# Designing an antibody Fv against an Actinomycetota transcriptional regulator

The target is a transcriptional regulator from Actinomycetota: MSTPLYQLKAEFFKTLGHPARIRVLELLSEREHAVAEMLPEVGIEPAHLSQQLAVLRRANLVVSRKEGSTVYYSLTSPQVAELLRVARGILSGVLAGQAELLADLRAGQSEPGTEGA

The starting Fv, with heavy and light chains each numbered sequentially: VH: EVQLVQSGAEVKKPGESLKISCKGSGYDITNYWIGWVRQMPGKGLEWMGMILPQVSQTYYSEKFKVQVTISADKSISTAYLQWSSLKASDTAMYYCARTNGRMSNALDYWGQGTLVTVSS VL: DIVMTQTPLSLSVTPGQPASISCRSSQSLIGLTDTSLLHWYLQKPGQSPQLLIYEASNRASGVPDRFSGSGSGTDFTLKISRVEAEDVGVYYCMQSVETPVTFGQGTKVEIK

The predicted pose of the binder on its target:
């Protein structure tokens, strides 16, 4: 009958799961942007950026507007920006834990005489 | 010139319905979130919610979510704030404001305000 | 909800003297690309609010250069280098980091 919500969530996260699309959404979380403004920030070929924007548009995550010859993009939902901020918080915690573990391993290895003297 | 012109002051009784308007000109209203801000007498500013007319997507502050309806009519460049049953506590000044995505969603243009007075 | 706290709530200034208004947020206002999502508004007596400063430090069009904004993270300041009679009103900070959008409680600036 209908697709279970967890499967819809999975497809949603697959839509987000591309570095270029994440970068586009990060830029749009603060401001609307012209395509020309996003190109250097995303760092991919123009045709590739156009393809990524089309994916986001089909997913209803972005909208566009035309002003003269310039096309601007913006988010359809402030909740996308909120989701990305939460993701940043989770990753920061994970990375801090990894940095602490690495520092502990290096501290244990910085005294060679203590290991086998 | 960007302008937001709101409908005139309203005097209502508790239990009555009301729909106030905000007409945009000098820009394409469908491309910008239009926010609604309440200011109770002698008080500060409270954000109520907003609408993106291009896709008719709305977002509400939780405290206002069941109390008001935000809508828009793209064909006449107008956003609306609507109550089905007013309370005396709804007495306030109501502003519409354009949310400017180029300025990190700052409210760059404001309507003149609509004073709503609800008394018996 | 992000709570925005302004100090002082009222400020009486001699014309030509500087004024400083503080805004503190309960959470960081740094966006995903390191922009400060903090804005300042002035509501002159009997008027609608008007945008003064966006993204903490950028003056809106037509705003005199005696207005400046600074700060990052959770602590922000609006300064008026020399207060003029036309600067009278209530100043509000606002965050656009998350919904609901929230304002500070306002700082009333008067000329003495």
């Amino acid at each position: 009958m209908s697709t279970p919500l967890y499967q819809l969530k999975a497809e949603f996260f697959k839509t987000l799961g591309h570095p270029a699309r994440i970068r586009v959404l990060e830029l749009l979380s603060e401001r609307e942007h012209a395509v020309a403004e996003m190109l250097p920030e995303v760092g991919i070929e123009p045709a590739h950026l156009s393809q990524q924007l089309a994916v986001l548009r089909r997913a209803n995550l972005v909208v566009s507007r035309k002003e003269g010859s310039t096309v601007y993009y913006s988010l359809t939902s402030p909740q996308v920006a909120e989701l990305l901020r939460v993701a940043r918080g989770i990753l920061s915690g994970v990375l801090a834990g990894q940095a602490e573990l690495l520092a502990d391993l290096r501290a244990g290895q910085s005294e060679p005489g203590t290991e086998g003297a | 010139e960007v302008q937001l012109v709101q409908s005139g002051a309203e005097v209502k009784k508790p239990g009555e319905s009301l729909k106030i308007s905000c007409k945009g000109s000098g820009y394409d209203i469908t491309n910008y979130w239009i926010g609604w801000v309440r200011q109770m007498p002698g008080k500060g500013l409270e954000w109520m919610g907003m609408i993106l007319p291009q896709v008719s997507q709305t977002y509400y502050s939780e405290k206002f979510k069941v109390q008001v309806t935000i809508s828009a009519d793209k064909s006449i460049s107008t956003a609306y704030l609507q109550w089905s049953s007013l309370k005396a506590s709804d007495t306030a000044m109501y502003y519409c404001a354009r949310t400017n995505g180029r300025m990190s969603n700052a409210l760059d243009y404001w309507g003149q305000g609509t004073l709503v007075t609800v008394s018996s | 909800d992000i709570v925005m706290t302004q100090t002082p709530l009222s400020l009486s200034v001699t014309p030509g003297q500087p004024a400083s208004i503080s805004c503190r947020s309960s959470q960081s206002l740094i966006g995903l690309t390191d922009t400060s999502l903090l804005h300042w508004y002035l509501q002159k007596p009997g008027q609608s609010p008007q945008l003064l400063i966006y993204e903490a430090s950028n003056r809106a069009s037509g705003v005199p250069d005696r207005f400046s904004g600074s700060g990052s993270g959770t602590d922000f300041t609006l300064k008026i280098s020399r207060v003029e009679a036309e600067d009278v009103g209530v100043y509000y900070c606002m965050q656009s980091v998350e919904t609901p959008v929230t304002f500070g409680q306002g700082t009333k600036v008067e000329i003495k």

All structures and binding changes described here are computational predictions, not experimental observations.

## 1. What does light T33->N do?

Predicted binding is weaker, so the starting Fv remains the working design. In CDR-L1, light T33 rests against target E26, L27 and E30, hydrogen-bonding to E30 through both backbone and side chain. The mutant has no reliable modelled placement, which leaves the cause uncertain.

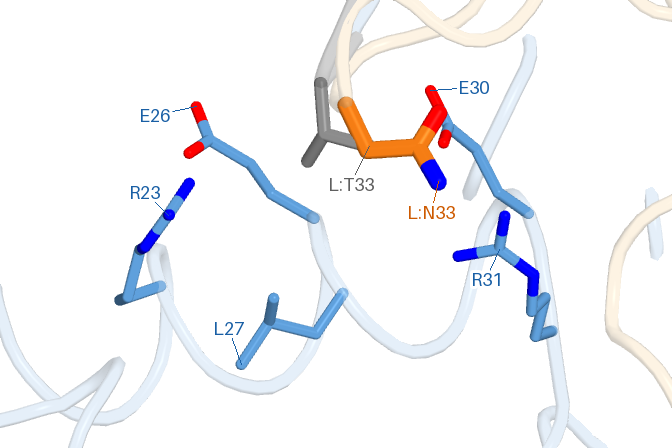
Light T33->N is overlaid on the earlier design's pose, with the old side chain gray, the new one orange, and target residues including E26, L27 and E30 blue. Throughout, dashed lines are the polar contacts of just the one model drawn; the description keeps to bonds found in a majority of the models.

## 2. How does heavy Y32->R fare?

It brings a large predicted loss and is dropped. Heavy Y32, in CDR-H1, lies against target R65 and hydrogen-bonds to it. Arginine would put a positive charge beside another, so repulsion is plausible, though no dependable pose supports that inference.

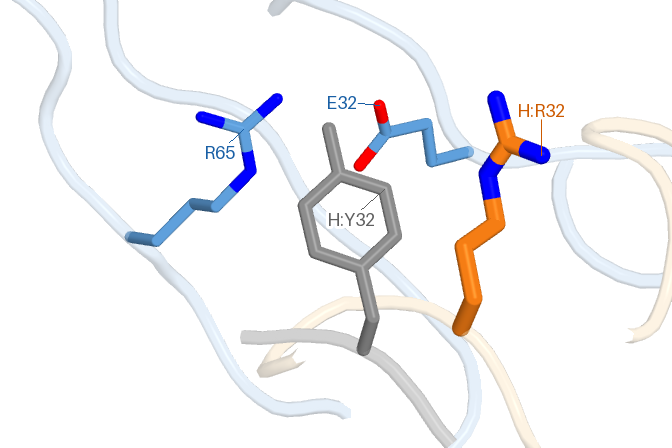
Heavy Y32->R is shown with target E32 and R65.

## 3. What happens with heavy Q54->K?

Predicted affinity decreases sharply, and glutamine stays. From CDR-H2, heavy Q54 touches target V63 and hydrogen-bonds to the backbone of target S64. The lysine variant cannot be placed with confidence; a longer, charged side chain may suit this strand poorly.

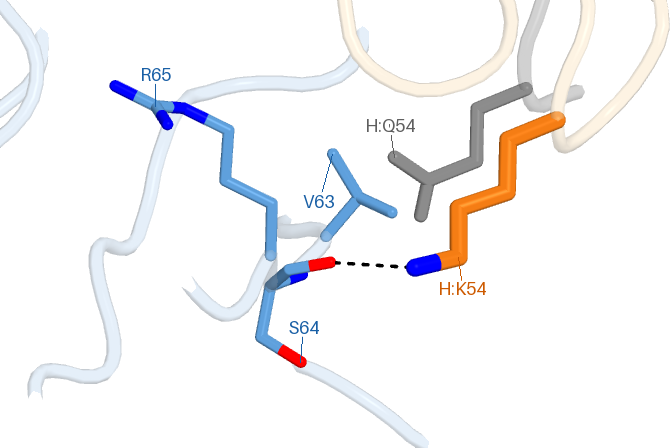
Heavy Q54->K appears beside target V63, S64 and R65.

## 4. What follows from heavy Q57->N?

The modelled interaction gets stronger, and the mutation joins the working design. Heavy Q57, in CDR-H2, only grazes target T76 and S77, whereas asparagine hydrogen-bonds to the T76 backbone. The shorter side chain probably holds the same amide group at a better distance. Elsewhere, heavy Y32 loses its close fit against target R65.

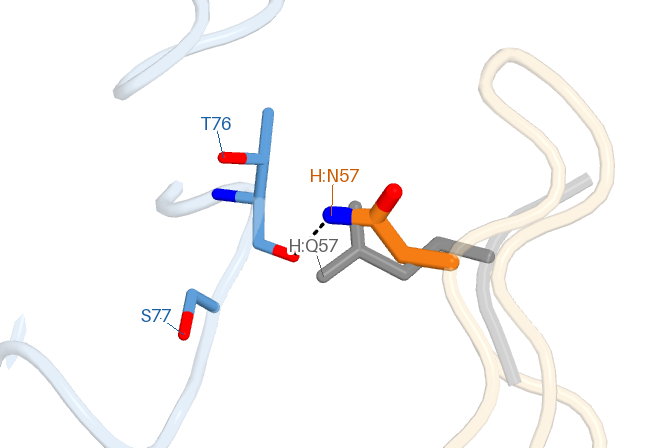
Heavy Q57->N is drawn with target T76 and S77.

## 5. How does heavy Q54->H compare?

It is strongly disfavored by the calculation and is set aside. In the working design, heavy Q54 still leans on target V63, though without the bond to target S64. Histidine yields no trustworthy pose. Taken with step 3, this suggests that a flexible, neutral amide fits here better than a ring or a long cation.

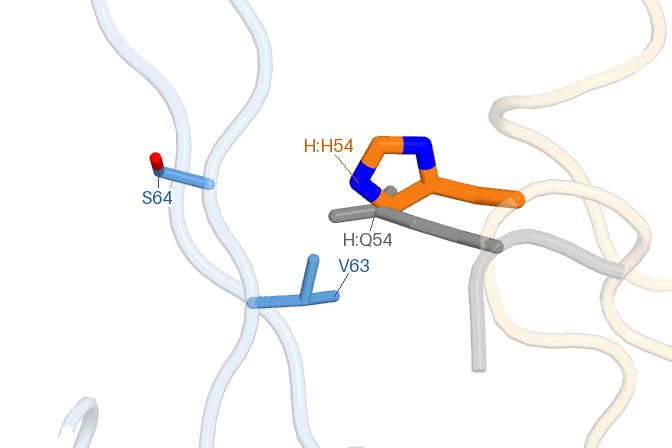
Heavy Q54->H is shown near target V63 and S64.

## 6. What is the effect of heavy G101->Y?

Predicted binding is much weaker, so glycine remains. Heavy G101, in CDR-H3, forms a main-chain hydrogen bond with the backbone of target E32. Such a close approach may leave no room for an aromatic ring, although the mutant's geometry is unresolved.

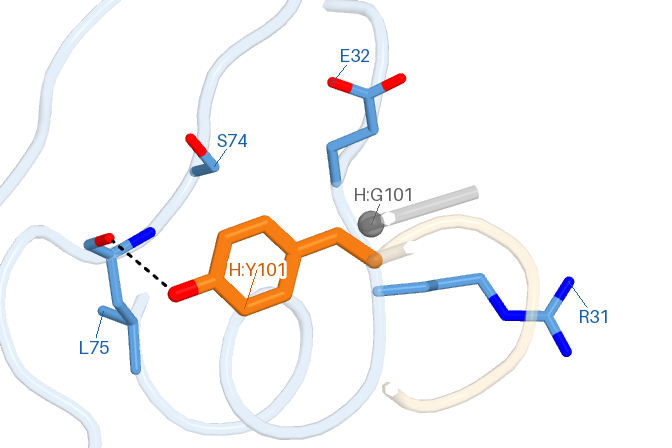
Heavy G101->Y appears with target R31, E32, S74 and L75.

## 7. What about heavy G101->D?

The result is a large predicted loss, and the working design is unchanged. No reliable pose shows whether the backbone bond to target E32 survives. Since both bulky tyrosine and smaller, charged aspartate fare badly, the loop probably depends on glycine's minimal size or unusual backbone freedom.

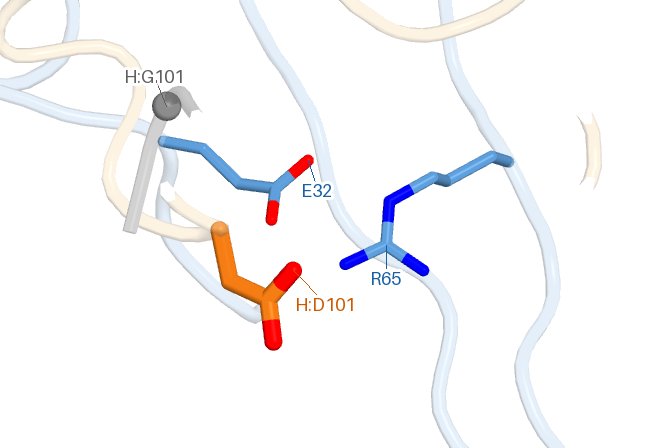
Heavy G101->D is drawn with target E32 and R65.

## 8. How does heavy R102->K affect the design?

Predicted affinity decreases, so arginine is retained. Heavy R102, in CDR-H3, lies against target E32 and Y72, hydrogen-bonds to the E32 backbone and forms a salt bridge with target E37.

Lysine keeps the packing but loses the hydrogen bond, pairs with target E67 instead of E37, and sits near the positive target R65. Charge alone seems insufficient: arginine's broad guanidinium group can bridge partners that lysine's amine may not.

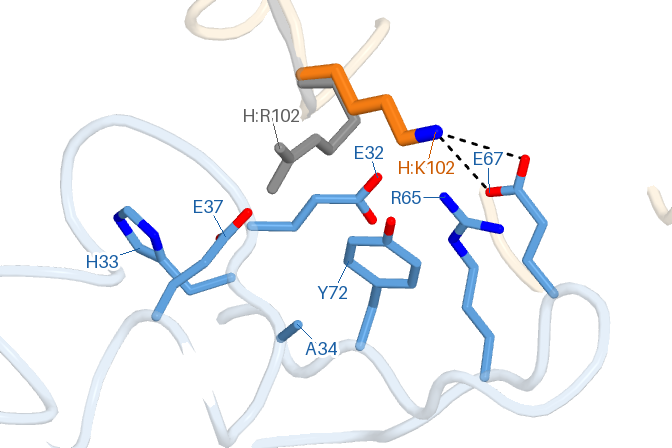
Heavy R102->K is shown among target residues including E32, E37, R65, E67 and Y72.

## 9. What comes of heavy Y59->G?

The modelled interaction gets weaker, and tyrosine stays. In the working design, this CDR-H2 residue covers target S77, P78 and Q79 and hydrogen-bonds to S77. Glycine makes no lasting contact, so the loss likely reflects the missing ring and hydroxyl.

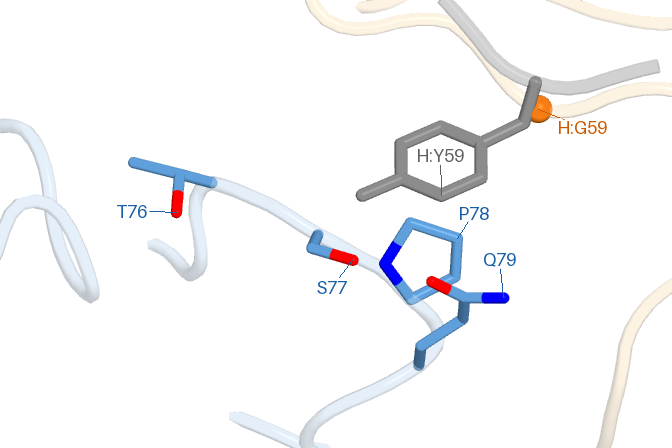
Heavy Y59->G appears beside target T76, S77, P78 and Q79.

## 10. What does light D34->G do?

It gives a predicted gain and is carried forward. Light D34, in CDR-L1, has no persistent contact with the target, while glycine hydrogen-bonds through its backbone to target E30. Removing a negative charge near that glutamate may help, as may letting the loop turn more freely; this step cannot separate the two.

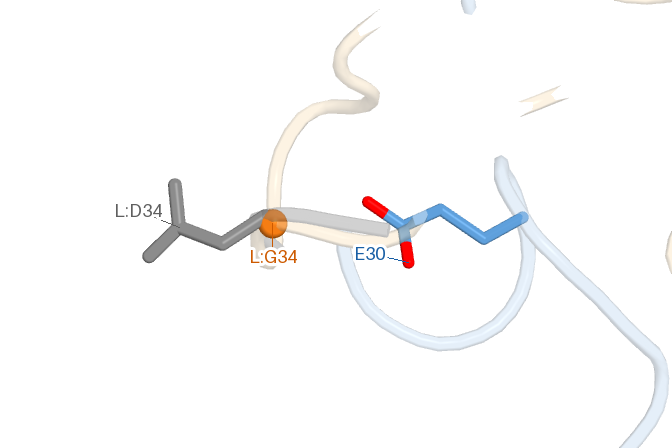
Light D34->G is drawn with target E30.

## 11. How does heavy S104->E fare?

Predicted binding is far weaker, so serine is kept. Heavy S104, in CDR-H3, hydrogen-bonds to the backbone of target E30. Glutamate lacks serine's hydroxyl donor and rests against target R31 instead.

The change spreads: heavy G101 and R102 lose their bonds to the target E32 backbone, and R102 no longer lies against E32. Heavy Y32 regains its bond and packing with target R65, and heavy L52 meets target T76, but these contacts apparently cannot offset the disruption of CDR-H3.

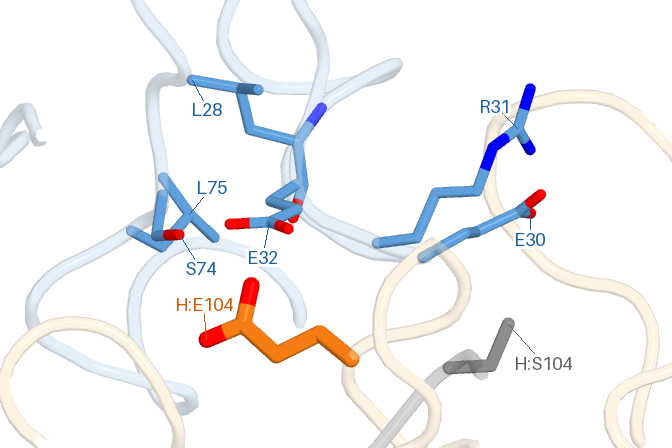
Heavy S104->E is shown with target residues including E30, R31 and E32.

## 12. What does light T33->N do in the current working design?

Predicted affinity increases, and the mutation is adopted. Asparagine keeps threonine's packing with target L27 and E30 and its backbone bond to E30. It gives up contact with target E26 and the side-chain bond to E30, but gains a hydrogen bond to target R23.

This mutation is disfavored in step 1, before heavy N57 and light G34 are present. The adjacent glycine may let asparagine reach its new partner, though neither background mutation is tested separately for this effect.

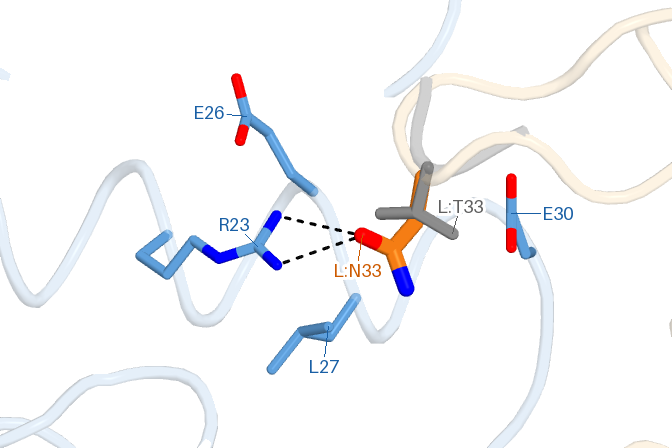
Light T33->N appears with target R23, E26, L27 and E30.

## 13. What does heavy Y32->R do in the current working design?

It is again strongly disfavored by the calculation and is discarded. Heavy Y32 now only brushes target R65, so lost contacts hardly explain the size of the drop. Charge repulsion would fit both this step and step 2, but the mutant's placement remains uncertain.

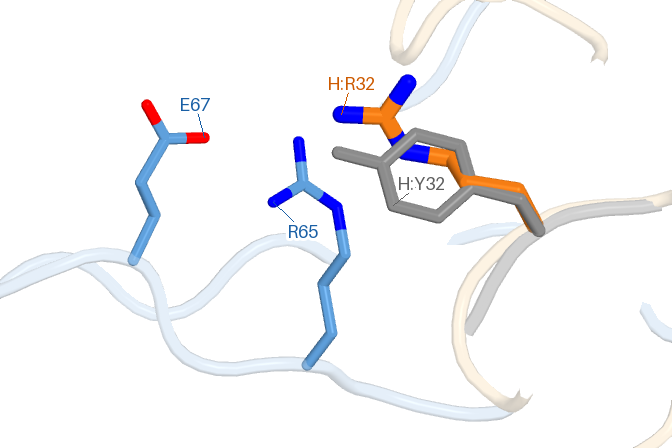
Heavy Y32->R is overlaid on the earlier design's pose beside target R65 and E67.

## 14. What happens with light E98->S?

Predicted binding is essentially unchanged, and the working design keeps glutamate. Either side chain at this CDR-L3 position sits against target E82. Removing the apparent like-charge pairing brings no clear benefit, suggesting that this contact depends little on charge.

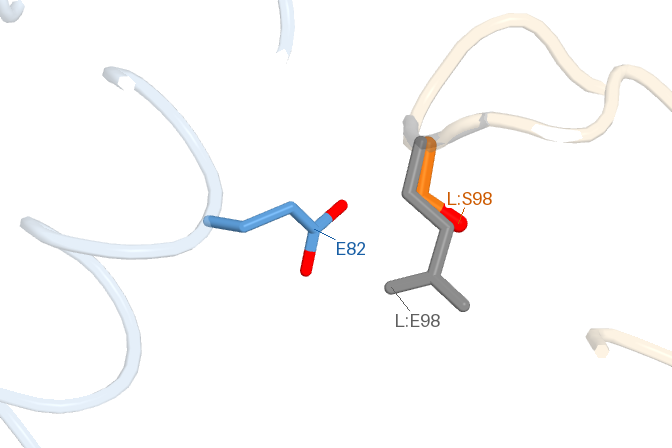
Light E98->S is drawn with target E82.

## The final design

The best design carries heavy Q57->N, light D34->G and light T33->N: VH: EVQLVQSGAEVKKPGESLKISCKGSGYDITNYWIGWVRQMPGKGLEWMGMILPQVSNTYYSEKFKVQVTISADKSISTAYLQWSSLKASDTAMYYCARTNGRMSNALDYWGQGTLVTVSS VL: DIVMTQTPLSLSVTPGQPASISCRSSQSLIGLNGTSLLHWYLQKPGQSPQLLIYEASNRASGVPDRFSGSGSGTDFTLKISRVEAEDVGVYYCMQSVETPVTFGQGTKVEIK

Its predicted binding is much stronger than that of the starting Fv, and its interface is modelled with moderate confidence.

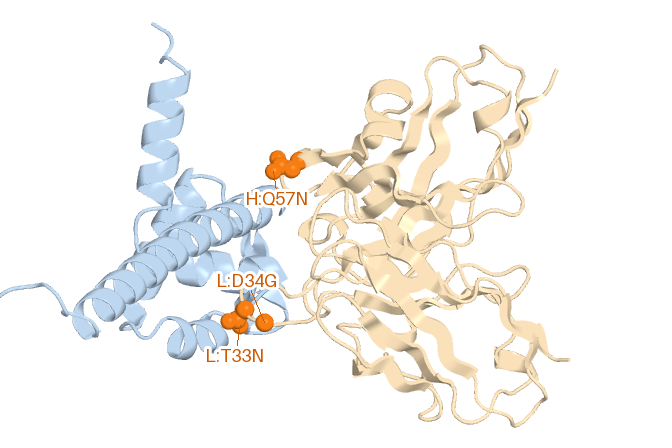
The whole final complex shows the target in pale blue, the binder in pale orange, and side chains that differ from the start as orange spheres.

## What this target wants from a binder

Along target E30 to E32, the predictions favor a CDR-H3 that bonds to the backbone: glycine at heavy 101, a small hydroxyl donor at heavy 104, and arginine at heavy 102, which also pairs with target E37. In CDR-L1, they favor backbone bonds to target E30, with glycine at light 34. Asparagine at light 33, reaching target R23, is favored only in the background containing light G34 and heavy N57.

Around target T76 to Q79, the calculation prefers a short amide at heavy 57 and tyrosine's broad ring at heavy 59. Heavy W33 and M50 and light L32, V97 and T99 also contact the target but are untested, while light 98 tolerates serine.

The predictions favor avoiding arginine at heavy 32, lysine or histidine in place of the neutral amide at heavy 54, and added bulk or negative charge where CDR-H3 meets the target's backbone.